Mutating a minibinder against the bacterial transcriptional regulator SarZ

The target is the HTH-type transcriptional regulator SarZ: MEPYEVFHDVLVNLFQEIMDIEEKALITSEFKDISVNDMHILEAIGVKSPRNMSSVAKTLSVTVGTLTIAINSLVKKGYVNRVRSEEDRRVVLISLTEKGEKANTHHMKFHDGMIQALMKDLDEEQQKILVKSLLNLRKFFDSYRDKKE

The starting minibinder has 91 residues: GPSDKNLSEEEIDEIVDKVLDAFDENDTPEERAKAVLDIFKDFGIEATGLEEFEEDLDFYYDEDPDNGSVYLYFVGNNEDDEPKVVKVRLR

The two are predicted to dock like this:
């Protein structure tokens, strides 16, 4: 198997396949009314403190407009709280409801399980090489995004 | 052609406060859109599509940290429950 072919497959196919696997896990859960992308939004909101729309949009690399559509749906479905800041009425703060926290925990457990299964098949040296390669890949795409600015 | 959106910081503050008040005072998408369009008319701001919101209409303020541009995003659903966004640049 040629290295070019592996990289091409990763860039074109693998990430979508991971999302498809995540979606199948969602369909078997109690959180069937939200998508994998919705789960990633819940994760970006997190559980530490309420976040403003702009900061969450930046974390997800989407526009505020795009995020707002998804947040409206998640509020209606009972996963997200949304409130205007009393300190600054221009600022809209979002946080997870109890239902949203449960969904986020379920999603994080799925990721943990998948990572553990992946790492189980690798010895220590293979894990080190994989981690180094993934960090290099991430660094490349971070610099590529910066060059587009 | 000269920009119609050369608003001062004070004018942006006034517009945003008025839109916030209009949303507090009005519950329906039609009433909210009408109030916003009246506010925008007073400041020479043109926005298309605000009357197309049928199910709900909310808005969000955003200042782009990279270039300082200021936007209002009007978000909701049209008649067929399809999501819709109208983006209005204030600065």
């Amino acid at each position: 198997m040629e290295p070019y072919e592996v990289f091409h497959d990763v860039l074109v196919n693998l990430f979508q396949e991971i999302m498809d696997i995540e979606e199948k896990a969602l369909i078997t859960s109690e959180f069937k009314d939200i998508s994998v992308n919705d789960m990633h939004i819940l994760e970006a909101i997190g559980v530490k403190s309420p976040r403003n729309m702009s900061s969450v949009a930046k974390t997800l690399s989407v526009t505020v407009g795009t995020l707002t559509i998804a947040i409206n749906s998640l509020v209606k479905k009972g996963y997200v709280n949304r409130v205007r800041s009393e300190e600054d009425r221009r600022v809209v703060l979002i946080s997870l409801t109890e239902k949203g926290e449960k969904a986020n925990t379920h999603h994080m457990k799925f990721h943990d399980g998948m990572i553990q299964a992946l790492m189980k098949d690798l010895d220590e040296e293979q894990q080190k090489i994989l981690v180094k390669s993934l960090l290099n890949l991430r660094k490349f795409f971070d610099s590529y995004r910066d060059k587009k600015e | 052609g000269p920009s119609d959106k050369n608003l001062s910081e004070e004018e942006i503050d006034e517009i945003v406060d008025k839109v916030l008040d209009a949303f507090d005072e009005n519950d329906t998408p039609e009433e909210r859109a009408k109030a916003v369009l009246d506010i925008f008319k007073d400041f020479g701001i043109e926005a298309t599509g605000l009357e197309e919101f049928e199910e709900d209409l909310d808005f969000y303020y955003d200042e782009d940290p990279d270039n300082g541009s200021v936007y209002l995003y009007f978000v909701g659903n049209n008649e067929d429950d399809e999501p819709k966004v109208v983006k209005v640049r204030l600065r």

The site on SarZ combines a helical surface (M53, S54, V64, G65, T68, I69, I71, N72, S73 and K76) with strand residues R82, R84 and V92 and loop residues R89 and R90. The binder sets its first helix against the loop arginines and spreads three strands over the rest. All structures and binding effects described here are computed, not measured. Each design is made from and compared with the best so far, called the parent.

What does V75M, in the binder's second strand, do?

Prediction: Affinity is expected to stay about the same. Valine rests against target T68 and I69, while the longer methionine keeps T68 and trades I69 for R82. Binder D56 also loses its salt bridge to target K76. The starting design remains the parent.

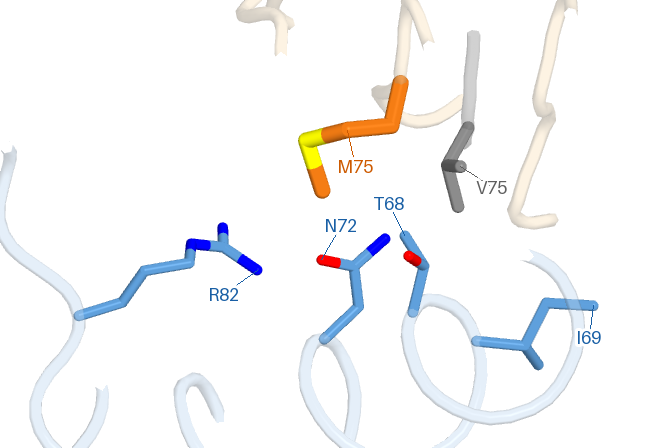
V75M, with the old side chain in gray, the new one in orange, and target T68, I69, N72 and R82 in blue. Dashes in these pictures mark polar contacts in a single prediction; some don't hold up in repeat predictions, and the text doesn't count them.

What happens with D27K in a loop and V85L in the third strand?

Prediction: The pair is expected to enhance affinity, and this design becomes the parent. Position 27 has no lasting contact with SarZ before or after. Leucine covers target G65 and I69 as valine does, perhaps filling the space over the glycine more fully, and binder N77 gains a hydrogen bond to target K76. Neither mutation is tested alone.

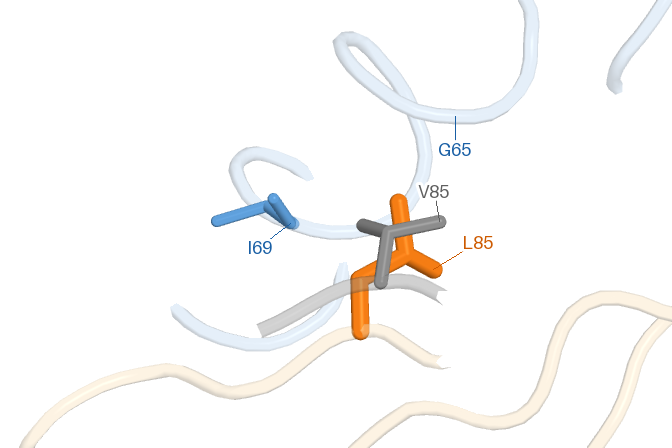
V85L beside target G65 and I69.

How does N77L, in the second strand, fare?

Prediction: It is expected to reduce affinity and is dropped. Asparagine hydrogen-bonds to target N72 and K76, whereas leucine has no polar group and only grazes K76. New contacts from binder D56 to target K76 and from binder D58 to target R82 apparently do not compensate.

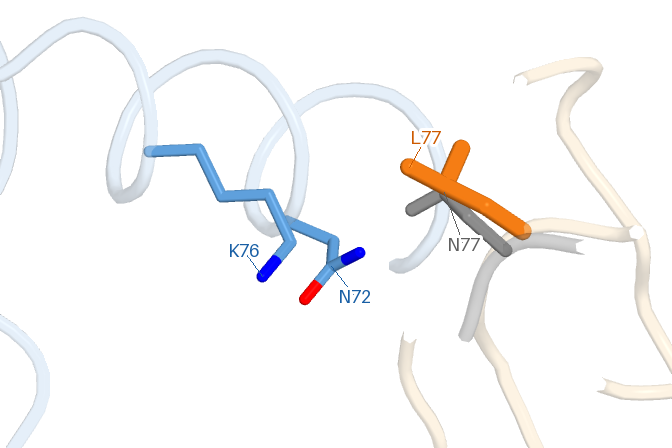
N77L with target N72 and K76.

What if the third strand takes both D81E and L85A?

Prediction: Reduced affinity is expected, so the parent stands. Alanine still touches target I69 but no longer reaches G65, and position 81 loses a faint contact with target K76. Binder N77 now lies against that lysine without hydrogen-bonding to it. Thinner packing and the lost bond could both contribute.

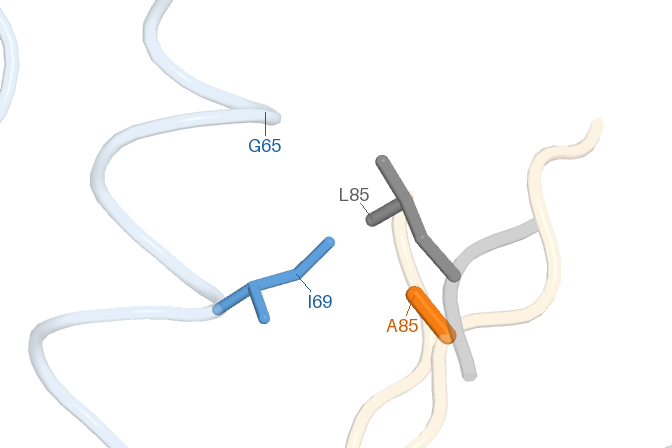
L85A near target G65 and I69.

What comes of exchanging one ring for another with F59H, in the first strand?

Prediction: The exchange is expected to reduce affinity, and F59 stays. The backbone hydrogen bond to target R84 survives, but the packing against that arginine disappears. The larger, less polar phenyl ring probably makes a better surface for the long arginine side chain.

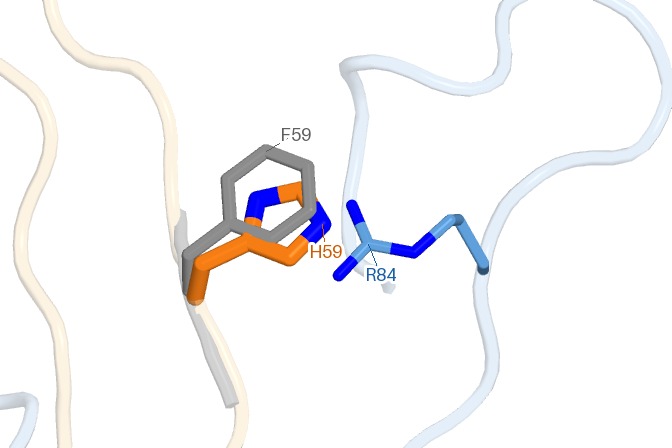
F59H next to target R84.

How about D13Q in the first helix with D56Y in the first strand?

Prediction: Together they are expected to reduce affinity, and neither is kept. At position 13, a salt bridge to target R90 becomes a hydrogen bond. Position 56 gives up its bridge to target K76, and the tyrosine instead lies against target N72 and R82, hydrogen-bonding to the latter. These contacts may not repay the charge lost beside a basic site.

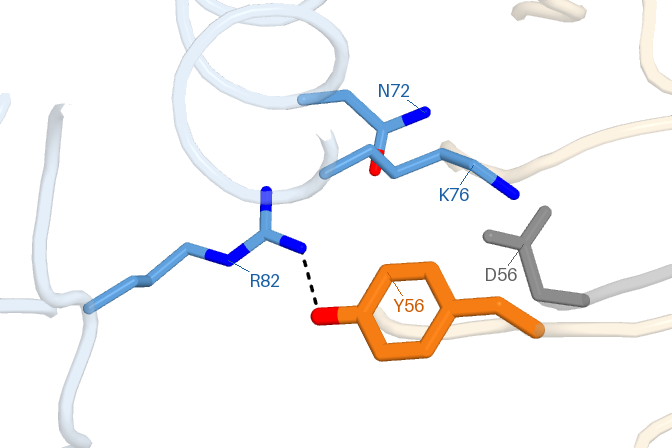
D56Y among target N72, K76 and R82.

What follows from D13W and D21V in the first helix, combined with V75S?

Prediction: This design is expected to reduce affinity greatly and is set aside. Salt bridges to target R90 and R89 vanish, with tryptophan leaning on target D88 and R90 and valine finding no stable partner. Serine replaces packing on target T68 and N72 with a hydrogen bond to N72, and binder L85 loses target I69. The cost cannot be assigned to any one mutation.

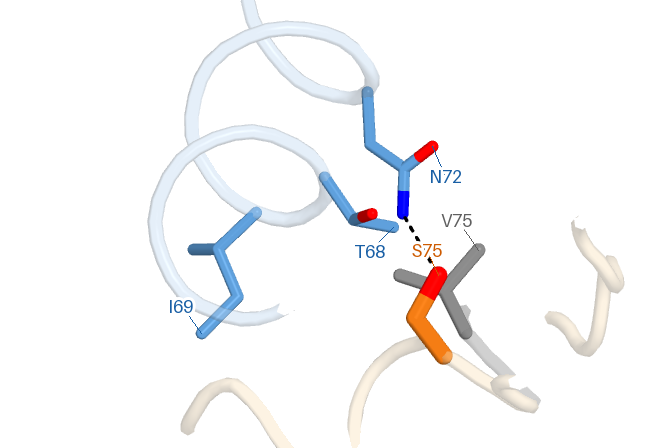
V75S with target T68, I69 and N72.

What does a much larger side chain do at the same strand position, in V75W?

Prediction: Tryptophan is expected to reduce affinity, so valine stays. It keeps target T68 and exchanges N72 for R82, while binder L85 also picks up target T68. The contacts alone do not explain the decline, though the rigid ring may be harder to accommodate than the flexible methionine tried earlier.

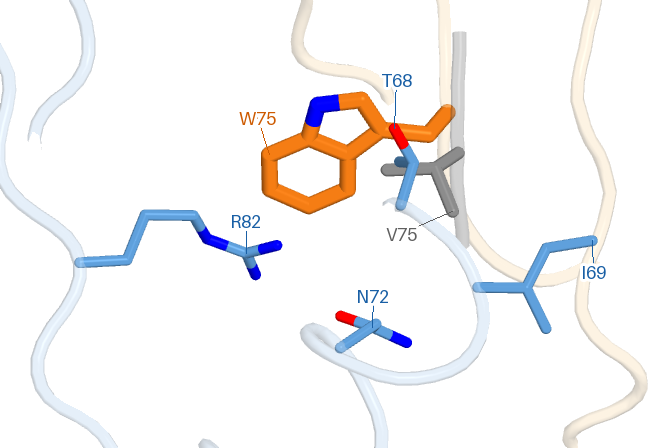
V75W among target T68, I69, N72 and R82.

Where do D21E, N77L and L85V lead when made together?

Prediction: A large reduction in affinity is expected, and the parent is unchanged. Glutamate keeps the charge at position 21 but not the salt bridge to target R89. Leucine again forfeits the hydrogen bonds to target N72 and K76, and valine touches target T68 and I69 instead of G65 and I69. The drop exceeds that of N77L alone, suggesting that one or both companions add to it.

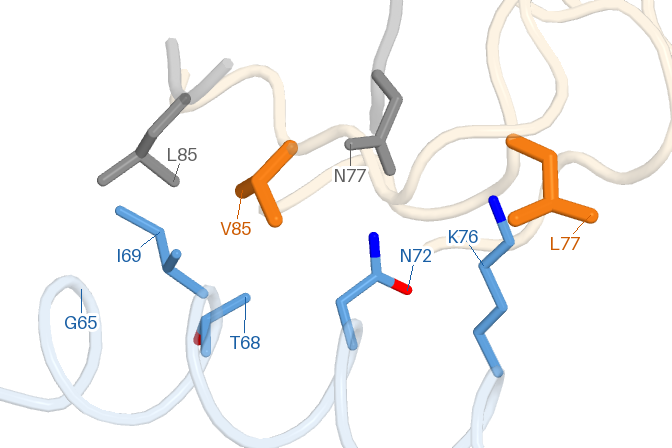
L85V and N77L with target G65, T68, I69, N72 and K76.

What about one mutation in each strand, D62H, N77W and P83N?

Prediction: The trio is expected to enhance affinity and is carried forward in the new parent. Histidine preserves the hydrogen bond to target S54 and the contact with V64. Tryptophan loses the hydrogen bonds at position 77 but spreads across target N72, S73 and K76, a reach that leucine lacks. Binder N83 lies against target I69 and N72, hydrogen-bonding to N72 and to the I69 backbone. Broader coverage of this helix plausibly helps, although the credit cannot be divided.

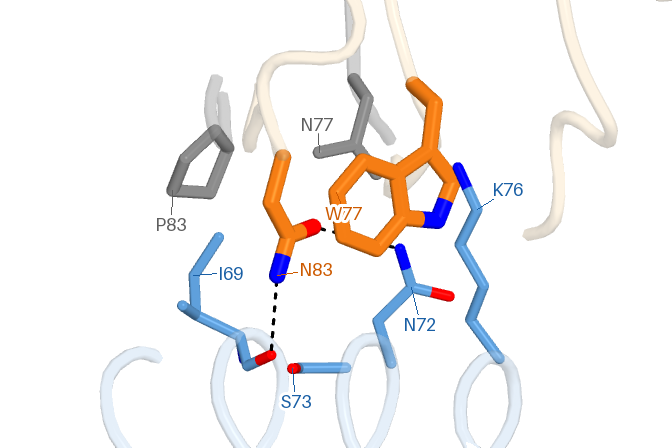
N77W and P83N beside target I69, N72, S73 and K76.

How does this parent respond to D24S in the first helix plus E55D and H62S in the first strand?

Prediction: Little change in affinity is expected, and the mutations are not retained. Position 24 loses its salt bridge to target R89, while position 55 keeps its bridge to target K76. Serine at 62 still touches target V64 but makes no hydrogen bond to S54. Both lost interactions seem dispensable here.

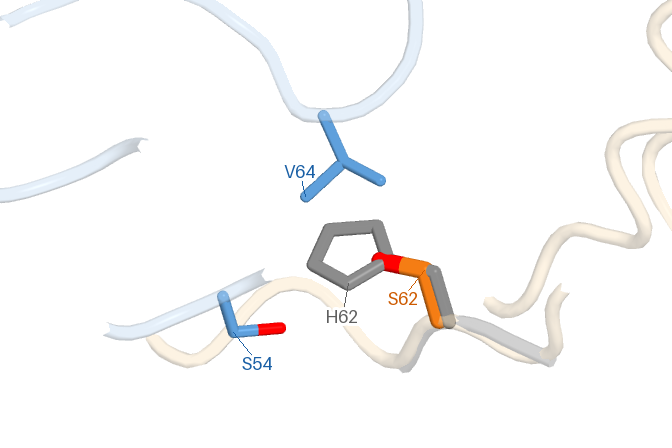
H62S near target S54 and V64.

And what of H62F by itself?

Prediction: Expected affinity is essentially level, so histidine remains. Like serine, phenylalanine contacts target V64 without bonding to S54. That such different side chains serve suggests a tolerant position.

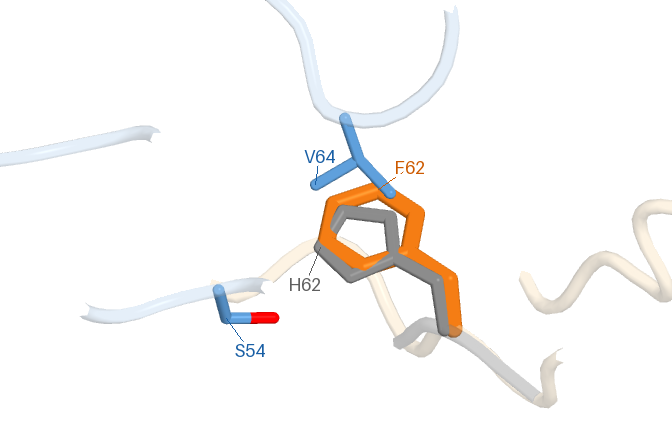
H62F near target S54 and V64.

Does Y73M, in the second strand, shift anything?

Prediction: No appreciable change in affinity is expected, and Y73 stays. Methionine holds on to target V64 but not G65, while binder D58 gains a salt bridge to target R82. The changes may offset each other, or both may be minor.

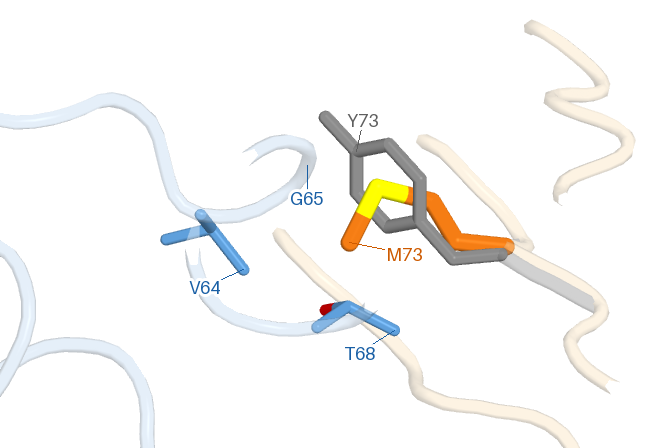
Y73M with target V64, G65 and T68.

What happens when D58F replaces an acid with an aromatic ring in the first strand?

Prediction: This mutation is expected to enhance affinity, and the design becomes the parent. A salt bridge to target R84 gives way to packing against target R82 and V92, although binder Y60 stops packing on that R82. As the only mutation, D58F earns the credit. The likely reason is that the ring covers nonpolar surface offered by the valine and the arginine's hydrocarbon stem.

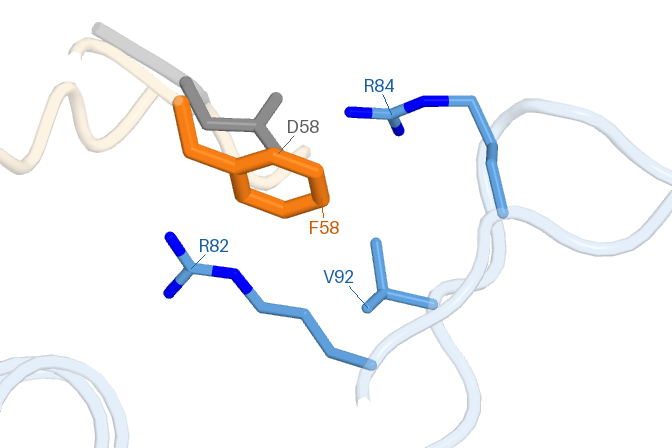
D58F among target R82, R84 and V92.

How do Y60F in the first strand and N83T in the third fare?

Prediction: They are expected to reduce affinity and are discarded. Without its hydroxyl, the ring at 60 cannot hydrogen-bond to target R82, though it keeps M53, T68 and V92 and adds V64. Threonine retains packing on target I69 but loses the bond to its backbone and all contact with N72. Binder F58 gains contact with target R84, yet the extra packing seems not to replace the lost polar interactions.

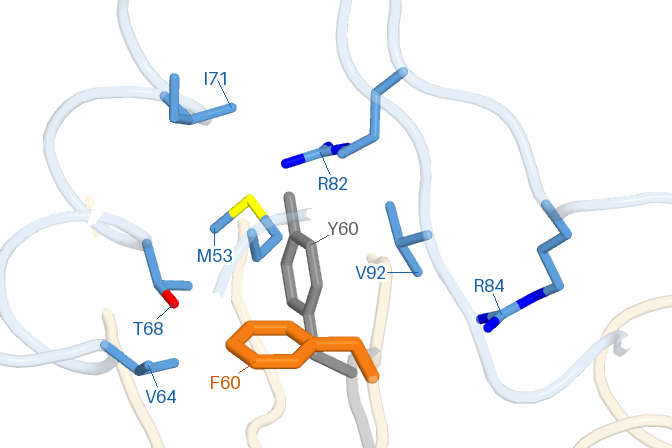
Y60F with target M53, V64, T68, I71, R82, R84 and V92.

What do the loop mutations S3E and N26Y bring?

Prediction: Affinity is expected to hold steady, and the parent is kept. Neither position engages SarZ with its old or new side chain. Binder Y60 regains packing on target R82, without evident benefit.

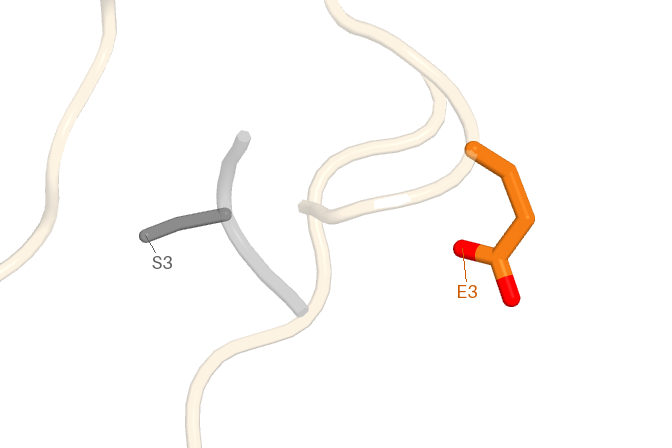
S3E, with the old binder laid onto the new pose and no target residue near enough to draw.

What if E9Q in the first helix and D80N in a loop turn two acids into amides?

Prediction: The design is expected to bind about as well as the parent, which it does not replace. Neither position has a persistent target contact before or after, so these charges appear to matter little to the interface.

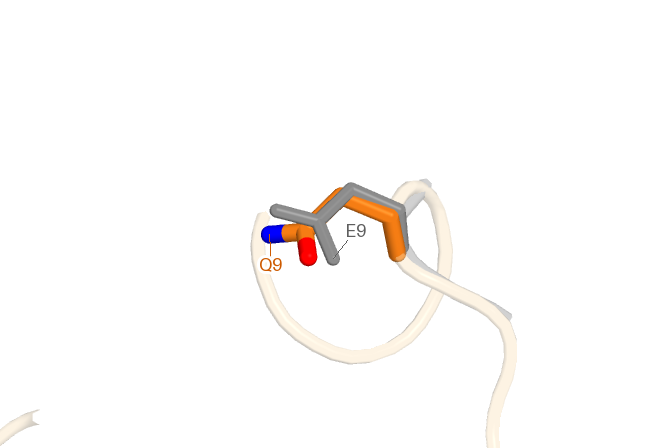
E9Q, with no target residue near enough to draw.

What results from the charge reversal D13K together with D81E?

Prediction: Expected affinity is about unchanged, and neither mutation is adopted. Position 13 loses its salt bridge to target R90, position 81 loses its bridge to target K76, and binder Y73 slips off target V64. The contacts do not explain why this costs so little. It does caution against blaming positions 13 and 81 for the earlier combined declines.

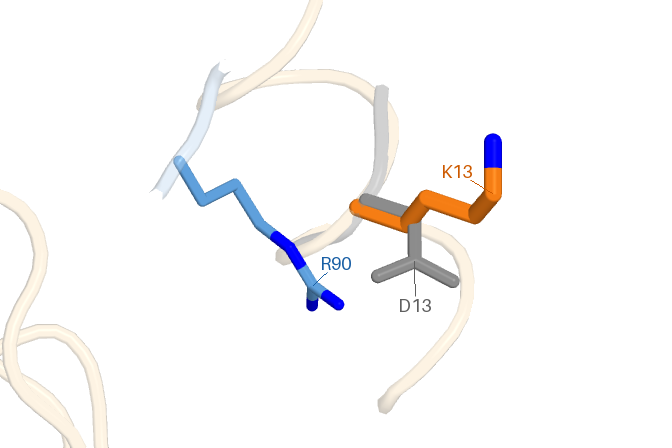
D13K beside target R90.

The best design overall is the parent produced by D58F, which also carries D27K, D62H, N77W, P83N and V85L. Together these are expected to enhance affinity greatly over the start, and the interface is modelled with confidence.

Its sequence is: GPSDKNLSEEEIDEIVDKVLDAFDENKTPEERAKAVLDIFKDFGIEATGLEEFEEDLFFYYHEDPDNGSVYLYFVGWNEDDENKLVKVRLR

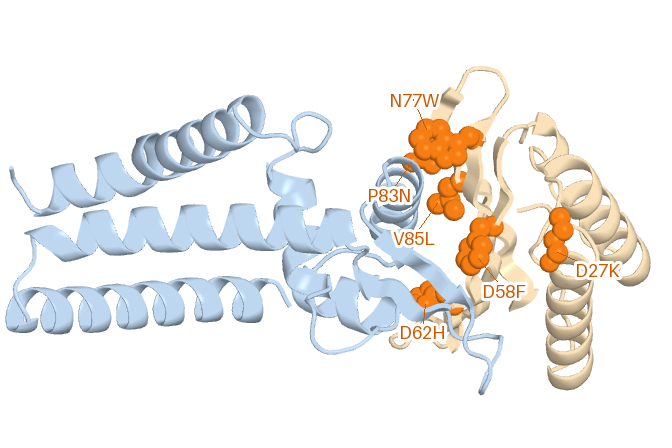
The final complex, with SarZ in pale blue, the binder in pale orange, and side chains that differ from the start as orange spheres.

For this target, the predictions favor an aromatic stretch in the binder's first strand: F58 over target R82 and V92, F59 against target R84, and Y60 among target M53, T68 and V92 with a hydrogen bond to R82. Positions 58 and 59 have the most direct support. Along the target helix from G65 to K76, they favor a compact nonpolar side chain at binder position 75, a broad ring at 77, a hydrogen-bonding amide at 83 and leucine at 85, though the last three were gained only in combinations.

In the binder's first helix, V16 and L20 pack against target arginines but are never varied, and D13, D21 and D24 supply salt bridges. Those from 13 and 24 appear expendable, while D21 is safer kept, since both designs that change it fare much worse, albeit with other mutations. Binder position 62 is permissive, and 73 accepts methionine. The predictions argue against histidine at 59, tryptophan at 75, leucine at 77, and combinations that shrink 85 or strip the hydrogen bonds from 60 and 83.